A nanobody against a helical face of an Hpt domain protein

A valine flanked by arginines marks this site, an oily spot among positive charges on a helical face of an Hpt domain protein from Pirellulaceae. The binder is a nanobody, and both chains are numbered sequentially. All structures and binding outcomes here are computational predictions, not experimental measurements.

The target sequence: MNPTPNSLPDLRQLNQRLALHGVRVQAFLDGLTPRLDQLVRAVAEGNMAEVGRTSHFIHRCCDVYGYDDLAVKAGEVCQAAAACESMEVVGRKVVRLVGAFGRTSEGGQVTMAT

The starting nanobody: DVQLVESGGGLVQAGGSLGLSCAASGTISNIDAEGWYRQAPGKQREMVATSLLGRYAIYADSAKGRFTISRDNAKNTVYLQMNSLKPEDTAVYYCNYLKILDSGDDYDYWGQGTQVTVSS

The predicted pose of the binder on its target:
């Protein structure tokens, strides 16, 4: 099969866009990892203000990038922090967010640098 | 379906040490949080120690520096090492596992509890 240059999609350009999209997706997910680690550490330290700020940042980023499940779960952390729920409750919501991150990232396993 | 079997409770003198174990039966390959809670007579149940992702530990202020949570993945067992025990540590201690399935559903599993009594 030998497509003409002007009548079919440019498969090289499409492959380049898919590769660039994959790189952008992976770069976004890689950039979330230290924020998730920061969030879990803030829970372990009892720093609710930091939990609130970091979860809000994650929520906004995930919403902008269209990662709806991550955005919902990050929002739940932020809301629990604002409601002054116990750190145990907040921490378990953070674990659910980390689980969702693992399901979203390639490979399907949660692999936090923790 | 996961069943939790706690052991290690008992009577100990103030200043002593006690190790609790919580062994899980069944399939627990996706345990994402585990913890120890306690309930003293007339009080609400409170968190003592929680381990997140098998690495980050949260301790109640009353337990920091004295208690250590740990996990043996090969044995599907979580431990609570309690040192420098005080009479106010007297309570029924419960273990908890939070398992998050690949589907995203989660389940909380609780043990039946084990009595810890610290005499003065």
């Amino acid at each position: 099969m030998n497509p003409t240059p002007n009548s079919l999609p440019d498969l090289r350009q499409l492959n380049q866009r898919l590769a660039l999209h994959g790189v952008r997706v992976q770069a976004f997910l890689d950039g979330l990892t230290p924020r998730l680690d920061q969030l879990v550490r803030a829970v372990a330290e009892g720093n609710m203000a930091e939990v609130g700020r970091t979860s809000h940042f994650i929520h906004r980023c995930c919403d902008v990038y269209g990662y709806d499940d991550l955005a919902v779960k990050a929002g739940e952390v932020c809301q629990a922090a604002a409601a002054c729920e116990s750190m145990e409750v907040v921490g378990r919501k953070v674990v659910r967010l980390v689980g969702a991150f693992g399901r979203t990232s390639e490979g399907g396993q949660v692999t936090m640098a923790t | 379906d996961v069943q939790l079997v706690e052991s290690g409770g008992g009577l100990v003198q103030a200043g002593g040490s006690l190790g609790l174990s919580c062994a899980a039966s069944g399939t627990i390959s996706n345990i994402d949080a585990e913890g120890w809670y306690r309930q003293a007579p007339g009080k609400q149940r409170e968190m003592v120690a929680t381990s997140l992702l098998g690495r980050y530990a949260i301790y109640a202020d009353s337990a920091k520096g004295r208690f250590t949570i740990s996990r043996d993945n090969a044995k599907n067992t979580v431990y609570l090492q309690m040192n420098s025990l005080k009479p106010e540590d007297t309570a029924v201690y419960y273990c908890n596992y939070l398992k998050i399935l690949d589907s995203g559903d989660d389940y909380d599993y609780w043990g039946q509890g084990t009595q810890v009594t610290v005499s003065s």

That valine is the target's V95, between R92 and R96. The nanobody's CDR3 covers this stretch and forms salt bridges to both arginines, while D32 in CDR1 leans on the valine. CDR2 lies across target V40, V43 and A44, and framework residues Y37 and M47 meet target E88. Each round mutates the working design, the best so far.

Round 1 tries L53Y+Y56Q in CDR2, and the binder is predicted to be looser than the starting design. Binder L53 ordinarily rests on target V40 and V98, while Y56 covers V40 and A44 and hydrogen bonds to target D37. Glutamine can hydrogen bond but has no ring to spread over that surface, which may be the cost. The variant finds no reliable pose.

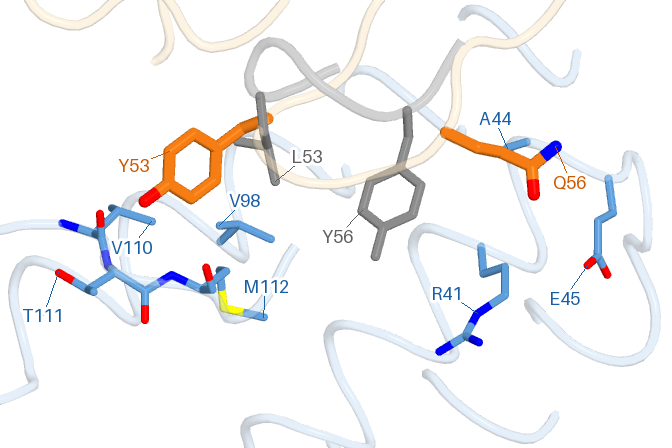
L53Y+Y56Q laid onto the earlier pose near target R41, A44, E45 and V98, with old side chains gray, new ones orange and target residues blue. The close-ups each come from a single predicted structure, whose polar contacts are dashed; only those that persist from model to model count as bonds in the text.

In round 2, with R55L+D106G, the predicted bond with the target is weaker. Binder R55 in CDR2 has no steady partner at this stage, but D106 in CDR3 forms a salt bridge with target R96. Glycine cannot supply that charge, a plausible reason for the loss, although the variant's placement is too uncertain to confirm it.

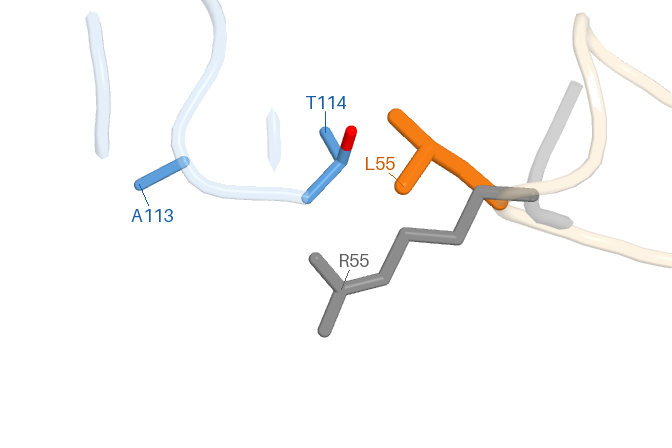
R55L laid onto the earlier pose, with target A113 and T114.

With I58G+L98F in round 3, the binder is predicted to grip better, and this becomes the working design. In CDR2, I58 rested on target V43, whereas glycine only grazes A44 and M87. In CDR3, L98 touched target R92 and R96, and the phenylalanine settles on R92, whose long, flat-ended side chain suits a ring. The pose shifts: binder Y37 gains a hydrogen bond to R92, Y56 rests on target D37, and L52 leaves target G91. The gain may come from this reseating, but neither mutation can be credited alone.

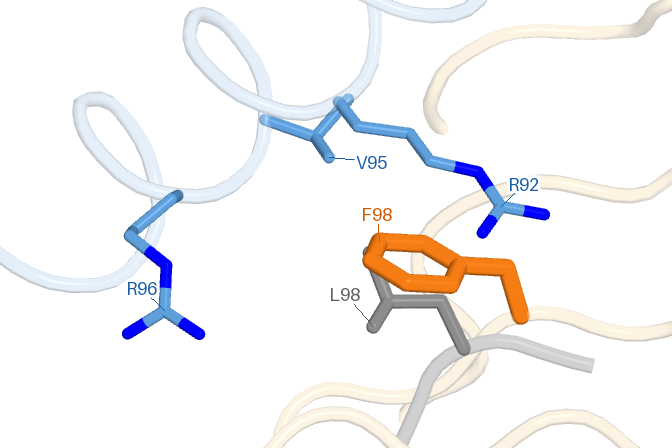
L98F with target R92, V95 and R96.

One would expect round 4's R55G+G104E to bind far more weakly than the working design. In the new pose, binder R55 forms a salt bridge with target D37, and the backbone of G104 in CDR3 hydrogen bonds to target R96. The variant gives up the bridging charge and may also distort the loop. It has no convincing placement.

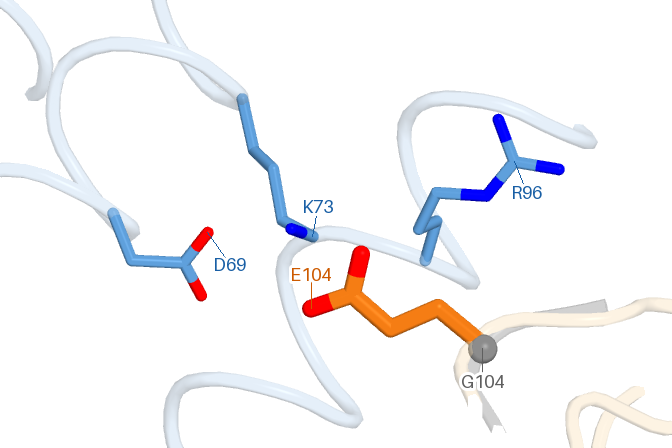
G104E with target D69, K73 and R96.

Round 5 brings I100W+G104Q, both in CDR3, and the predicted affinity is much lower. Binder I100 fits against target V95 and R96, where tryptophan may be too large, and G104 again acquires a side chain. With no dependable pose, either could be responsible.

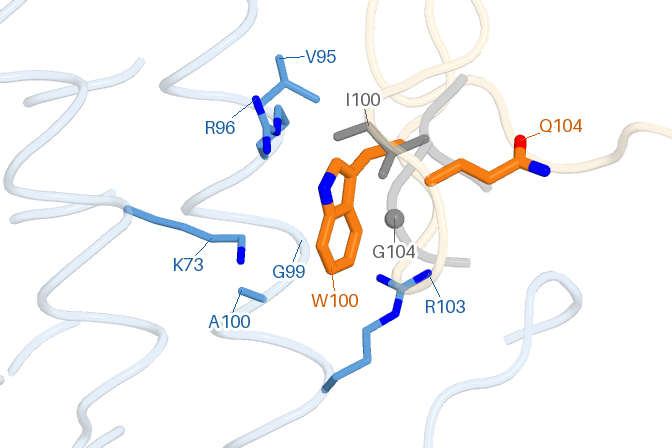
I100W+G104Q with target V95, R96, G99 and R103.

After G58F+I100H in round 6, modelled binding is far worse. Phenylalanine puts a ring where binder G58 just brushes target A44 and M87, and histidine puts another where I100 meets target V95 and R96. Crowding is a reasonable guess, but the model cannot place the variant.

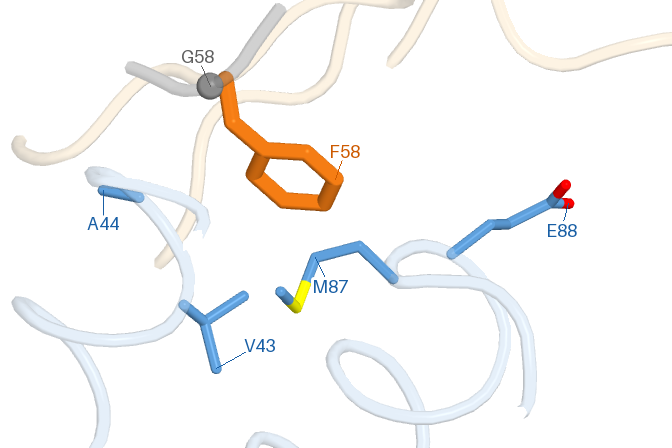
G58F with target V43, A44, M87 and E88.

Round 7, I28V+L52R, is expected to leave the binder much looser. Binder I28 in CDR1 has no lasting contact, while L52 in CDR2 nestles among target V40, V43 and V95. Burying a charge among valines is costly, so I suspect the arginine, though no settled pose emerges to check.

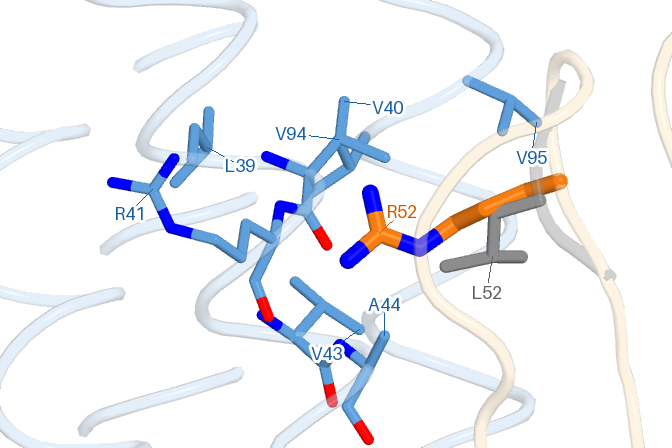
L52R laid onto the earlier pose, with target V40, V43, A44 and V95.

In round 8's L53K+R55K variant, the computed bond is far weaker. Lysine brings a charge to where binder L53 lies on target V40, V95 and V98. At 55 it keeps the charge but lacks arginine's forked tip for engaging target D37. Both could hurt, and the docking becomes uncertain.

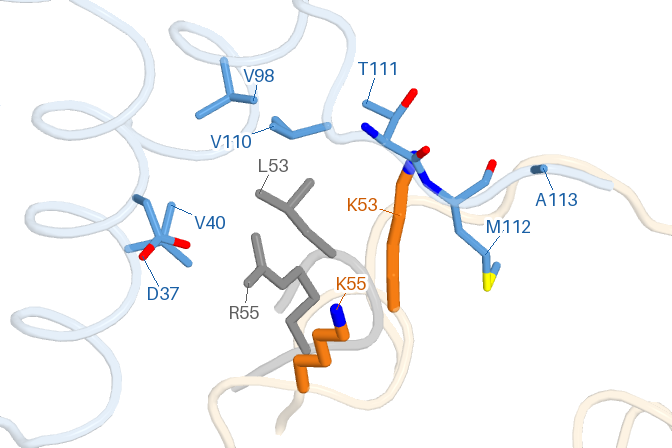
L53K+R55K laid onto the earlier pose, with target D37, V40 and V98.

With I31V+G58S in round 9, the binder is expected to grip far worse. Binder I31 in CDR1 has no regular partner, and G58 only skims target A44 and M87. These small changes leave no reliable pose, and the contacts do not explain why.

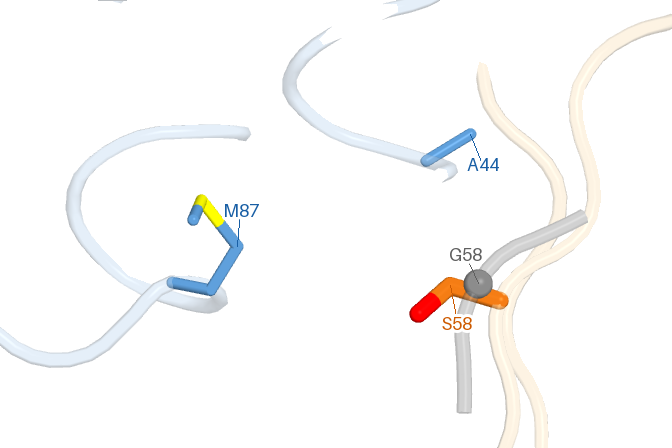
G58S with target A44 and M87.

One would expect L53Y+G58M, in round 10, to bind about as tightly as the working design, which stays in place. Binder Y53 covers the same target valines as leucine did, V40, V95 and V98, and M58 reaches target V43 and M87. The pose shifts, however, and binder Y37 loses its hydrogen bond to R92 while Y56 stops resting on target D37. Gains and losses may cancel. Since tyrosine can fit at 53, Y56Q becomes the likelier cause in round 1, and since methionine can fit at 58, size alone does not govern that position.

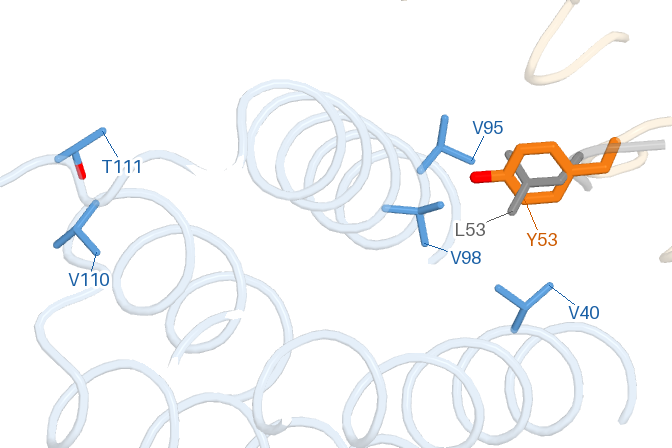
L53Y with target V40, V95 and V98.

For round 11's R55T+G104S, affinity is predicted to be much lower. Threonine cannot replace binder R55's salt bridge to target D37. Even serine may restrict the backbone at 104, which hydrogen bonds to target R96. The variant cannot be docked with confidence.

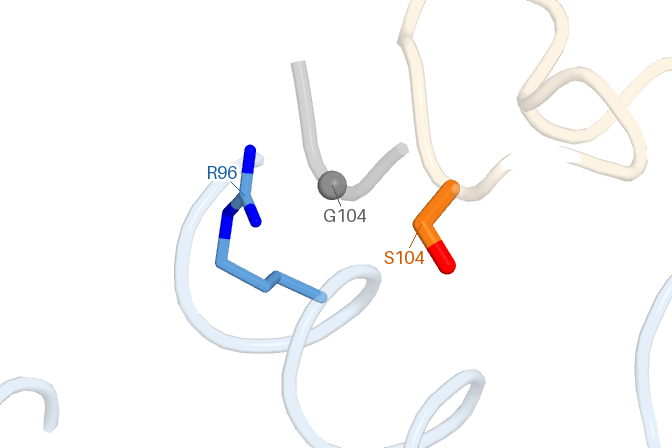
G104S laid onto the earlier pose, with target R96.

Following G104P+D105Y in round 12, computed binding is far worse. Proline constrains the CDR3 backbone where G104 bonds to target R96, and tyrosine removes the negative charge of binder D105 at the fringe of that arginine. No clear pose remains. Position 104 now looks sensitive even with 55 and 100 untouched.

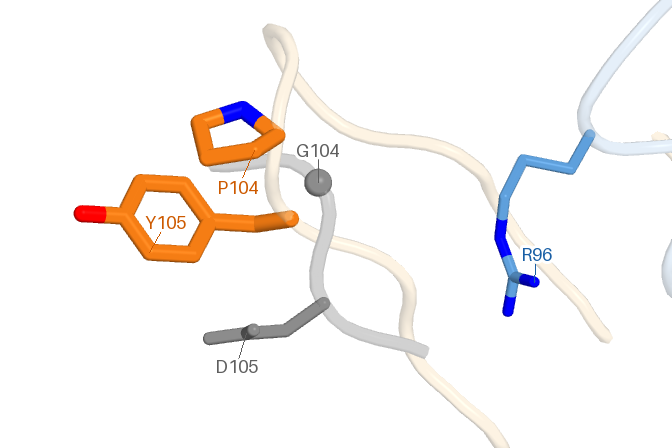
G104P+D105Y with target R96.

Round 13 tests Y56L+G104Y, and the binder is predicted to be far looser. Binder Y56 lies across target D37, V40 and R41 and hydrogen bonds to D37. Leucine offers neither ring nor hydroxyl, but G104 and its bond to target R96 are also at stake, and without a trustworthy pose the effects are inseparable.

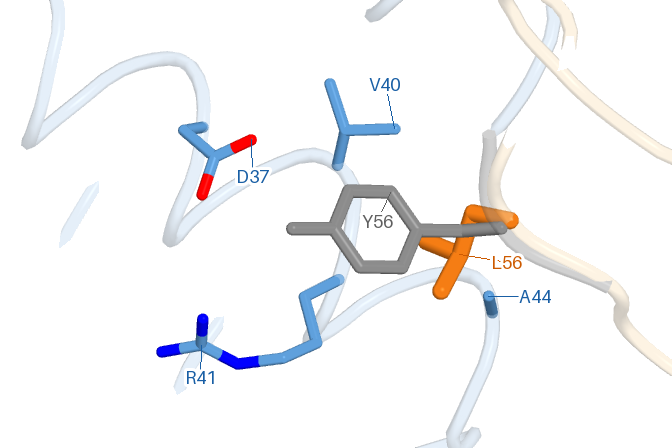
Y56L laid onto the earlier pose, with target D37, V40, R41 and A44.

In round 14, with I28L+Y56F, the modelled bond is much weaker. Binder I28 makes no steady contact, and phenylalanine keeps Y56's ring while dropping its hydroxyl. The variant has no assured pose, which suggests the hydrogen bond to target D37 matters, though an indirect effect through CDR1 remains possible.

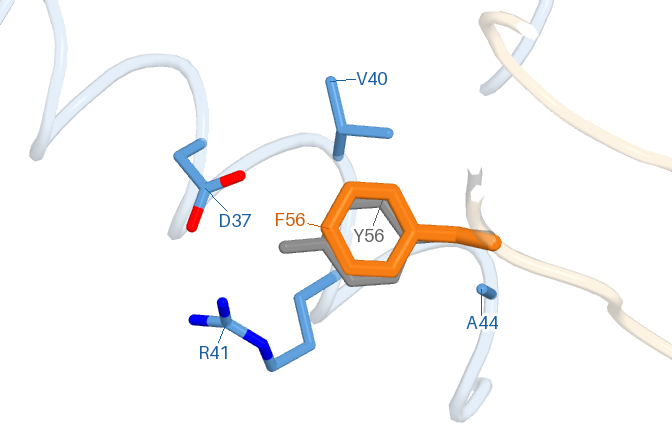
Y56F with target D37, V40, R41 and A44.

With L53M+Y56W in round 15, the binder is predicted to grip far worse. Methionine keeps binder position 53 hydrophobic against the target's valines. Tryptophan at 56 is larger than tyrosine and holds its hydrogen bond donor elsewhere, so it may miss target D37. The model offers no firm placement.

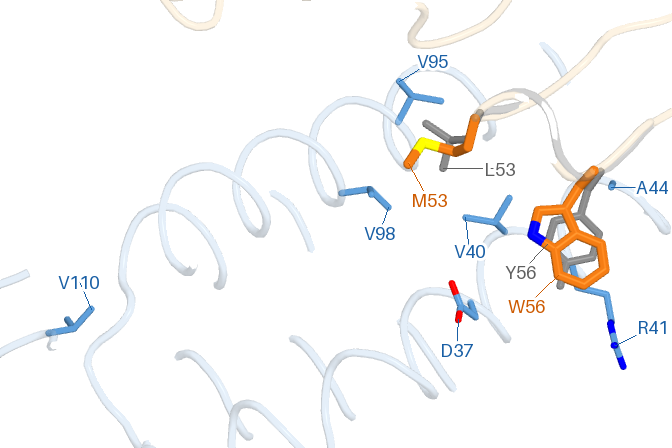
L53M+Y56W with target D37, V40, R41, V95 and V98.

One would expect round 16's I31V+I100F to bind far more weakly. Again a ring replaces binder I100 against target V95 and R96, and again the pose is unresolved. Poor room for rings would fit the pattern, but I31V, despite lying off the interface, also accompanied the loss in round 9.

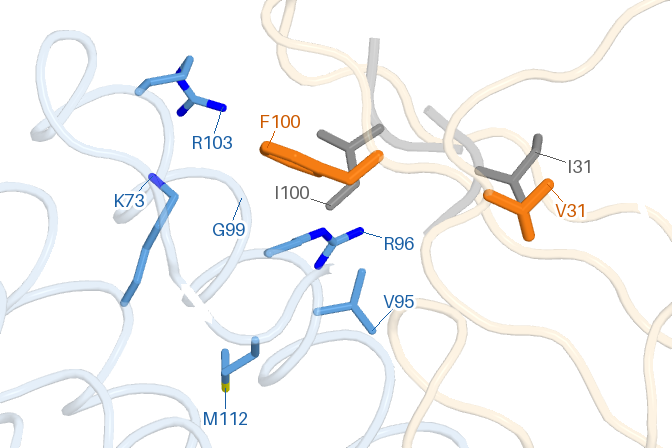
I31V+I100F with target V95, R96, G99 and R103.

Round 17 introduces I100V+D102P in CDR3, and the predicted affinity is higher, so both mutations enter the working design. The smaller valine keeps isoleucine's contacts with target V95 and R96. Binder D102 had no steady partner, but with proline there the backbone hydrogen bonds to target R103, perhaps because the stiffer loop presents a carbonyl to it. Binder L52 loses touch with V95, yet the pair comes out ahead.

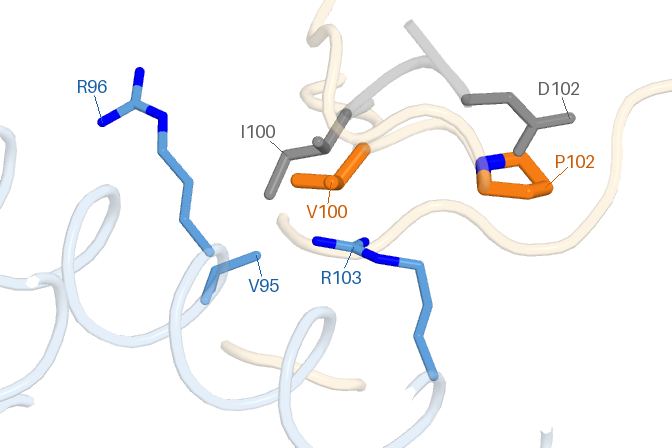
I100V+D102P with target V95, R96 and R103.

After V100N+L101G in round 18, modelled binding is better than that of the working design, and both are carried forward. Binder N100 gives up target V95, stays against R96 and hydrogen bonds to R103. Where L101 only brushed R103, the glycine's backbone now hydrogen bonds to it. Elsewhere, binder L52 comes to rest on target A44 and D106 on R96. Arginine is a generous hydrogen bond donor, and the two mutations together seem to offer it well-placed acceptors.

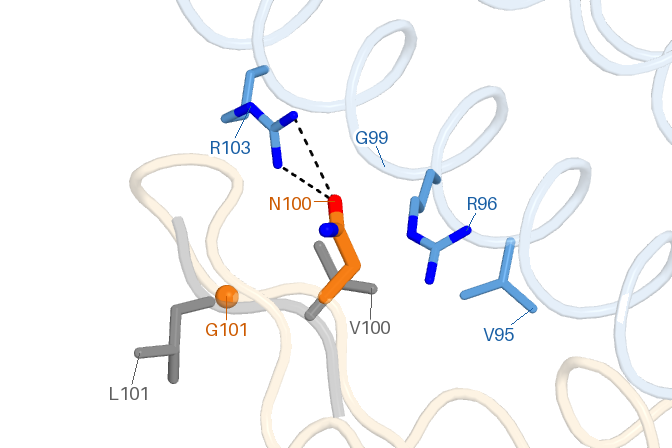
V100N+L101G with target V95, R96, G99 and R103.

Round 19, Y56M+P102Y, is expected to make the binder much looser. Methionine removes binder Y56's ring and its hydrogen bond to target D37. P102 now only grazes target R103, but replacing it could reshape the neighboring loop. No credible pose is found to tell the two apart.

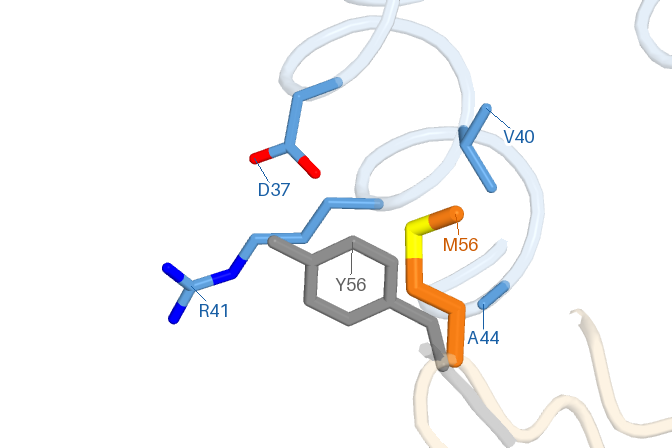
Y56M laid onto the earlier pose, with target D37, V40, R41 and A44.

The best design is therefore that of round 18, carrying I58G+L98F+I100N+L101G+D102P relative to the start. It is predicted to bind far better than the starting nanobody, with a confidently modelled interface.

Its sequence: DVQLVESGGGLVQAGGSLGLSCAASGTISNIDAEGWYRQAPGKQREMVATSLLGRYAGYADSAKGRFTISRDNAKNTVYLQMNSLKPEDTAVYYCNYFKNGPSGDDYDYWGQGTQVTVSS

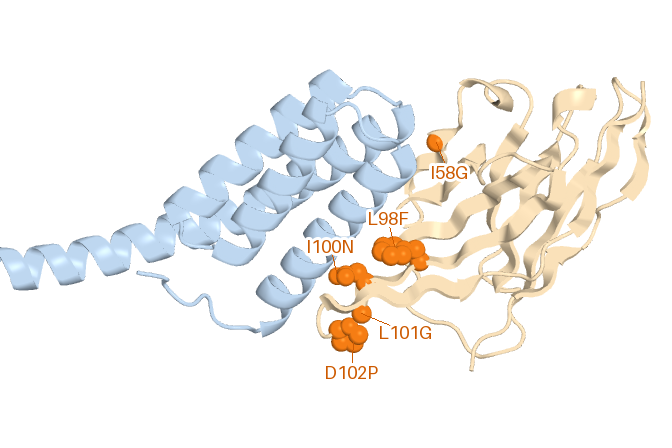
The final complex, target pale blue and binder pale orange, with side chains that differ from the start as orange spheres.

The predictions favor a binder that covers the target's valines and gives each surrounding charge a partner. In CDR2, that means uncharged, hydrophobic side chains at 52 and 53 over target V40, V43, A44 and V98, with leucine at both and tyrosine a possible alternative at 53. Target D37 is best served by arginine at binder 55 and tyrosine at 56. Framework Y37 and M47 hold target E88, and binder D32 rests on V95.

CDR3 takes care of the arginines. Binder N96, the ring of F98 and acidic D108 meet target R92, and acidic D106 pairs with target R96. Toward target R103, the models prefer a compact asparagine at 100 and glycine at 101, followed by proline. Glycine is also the preferred residue at binder 58 and 104.

The things to avoid are positive charge at binder 52 or 53, rings at 100, loss of the acid at 106, and replacement of R55, Y56 or G104. Mutations at 28 and 31 in CDR1 bring no predicted benefit. Every mutation was tried with a partner, so these preferences are inferences, firmest where different substitutions at one position point the same way.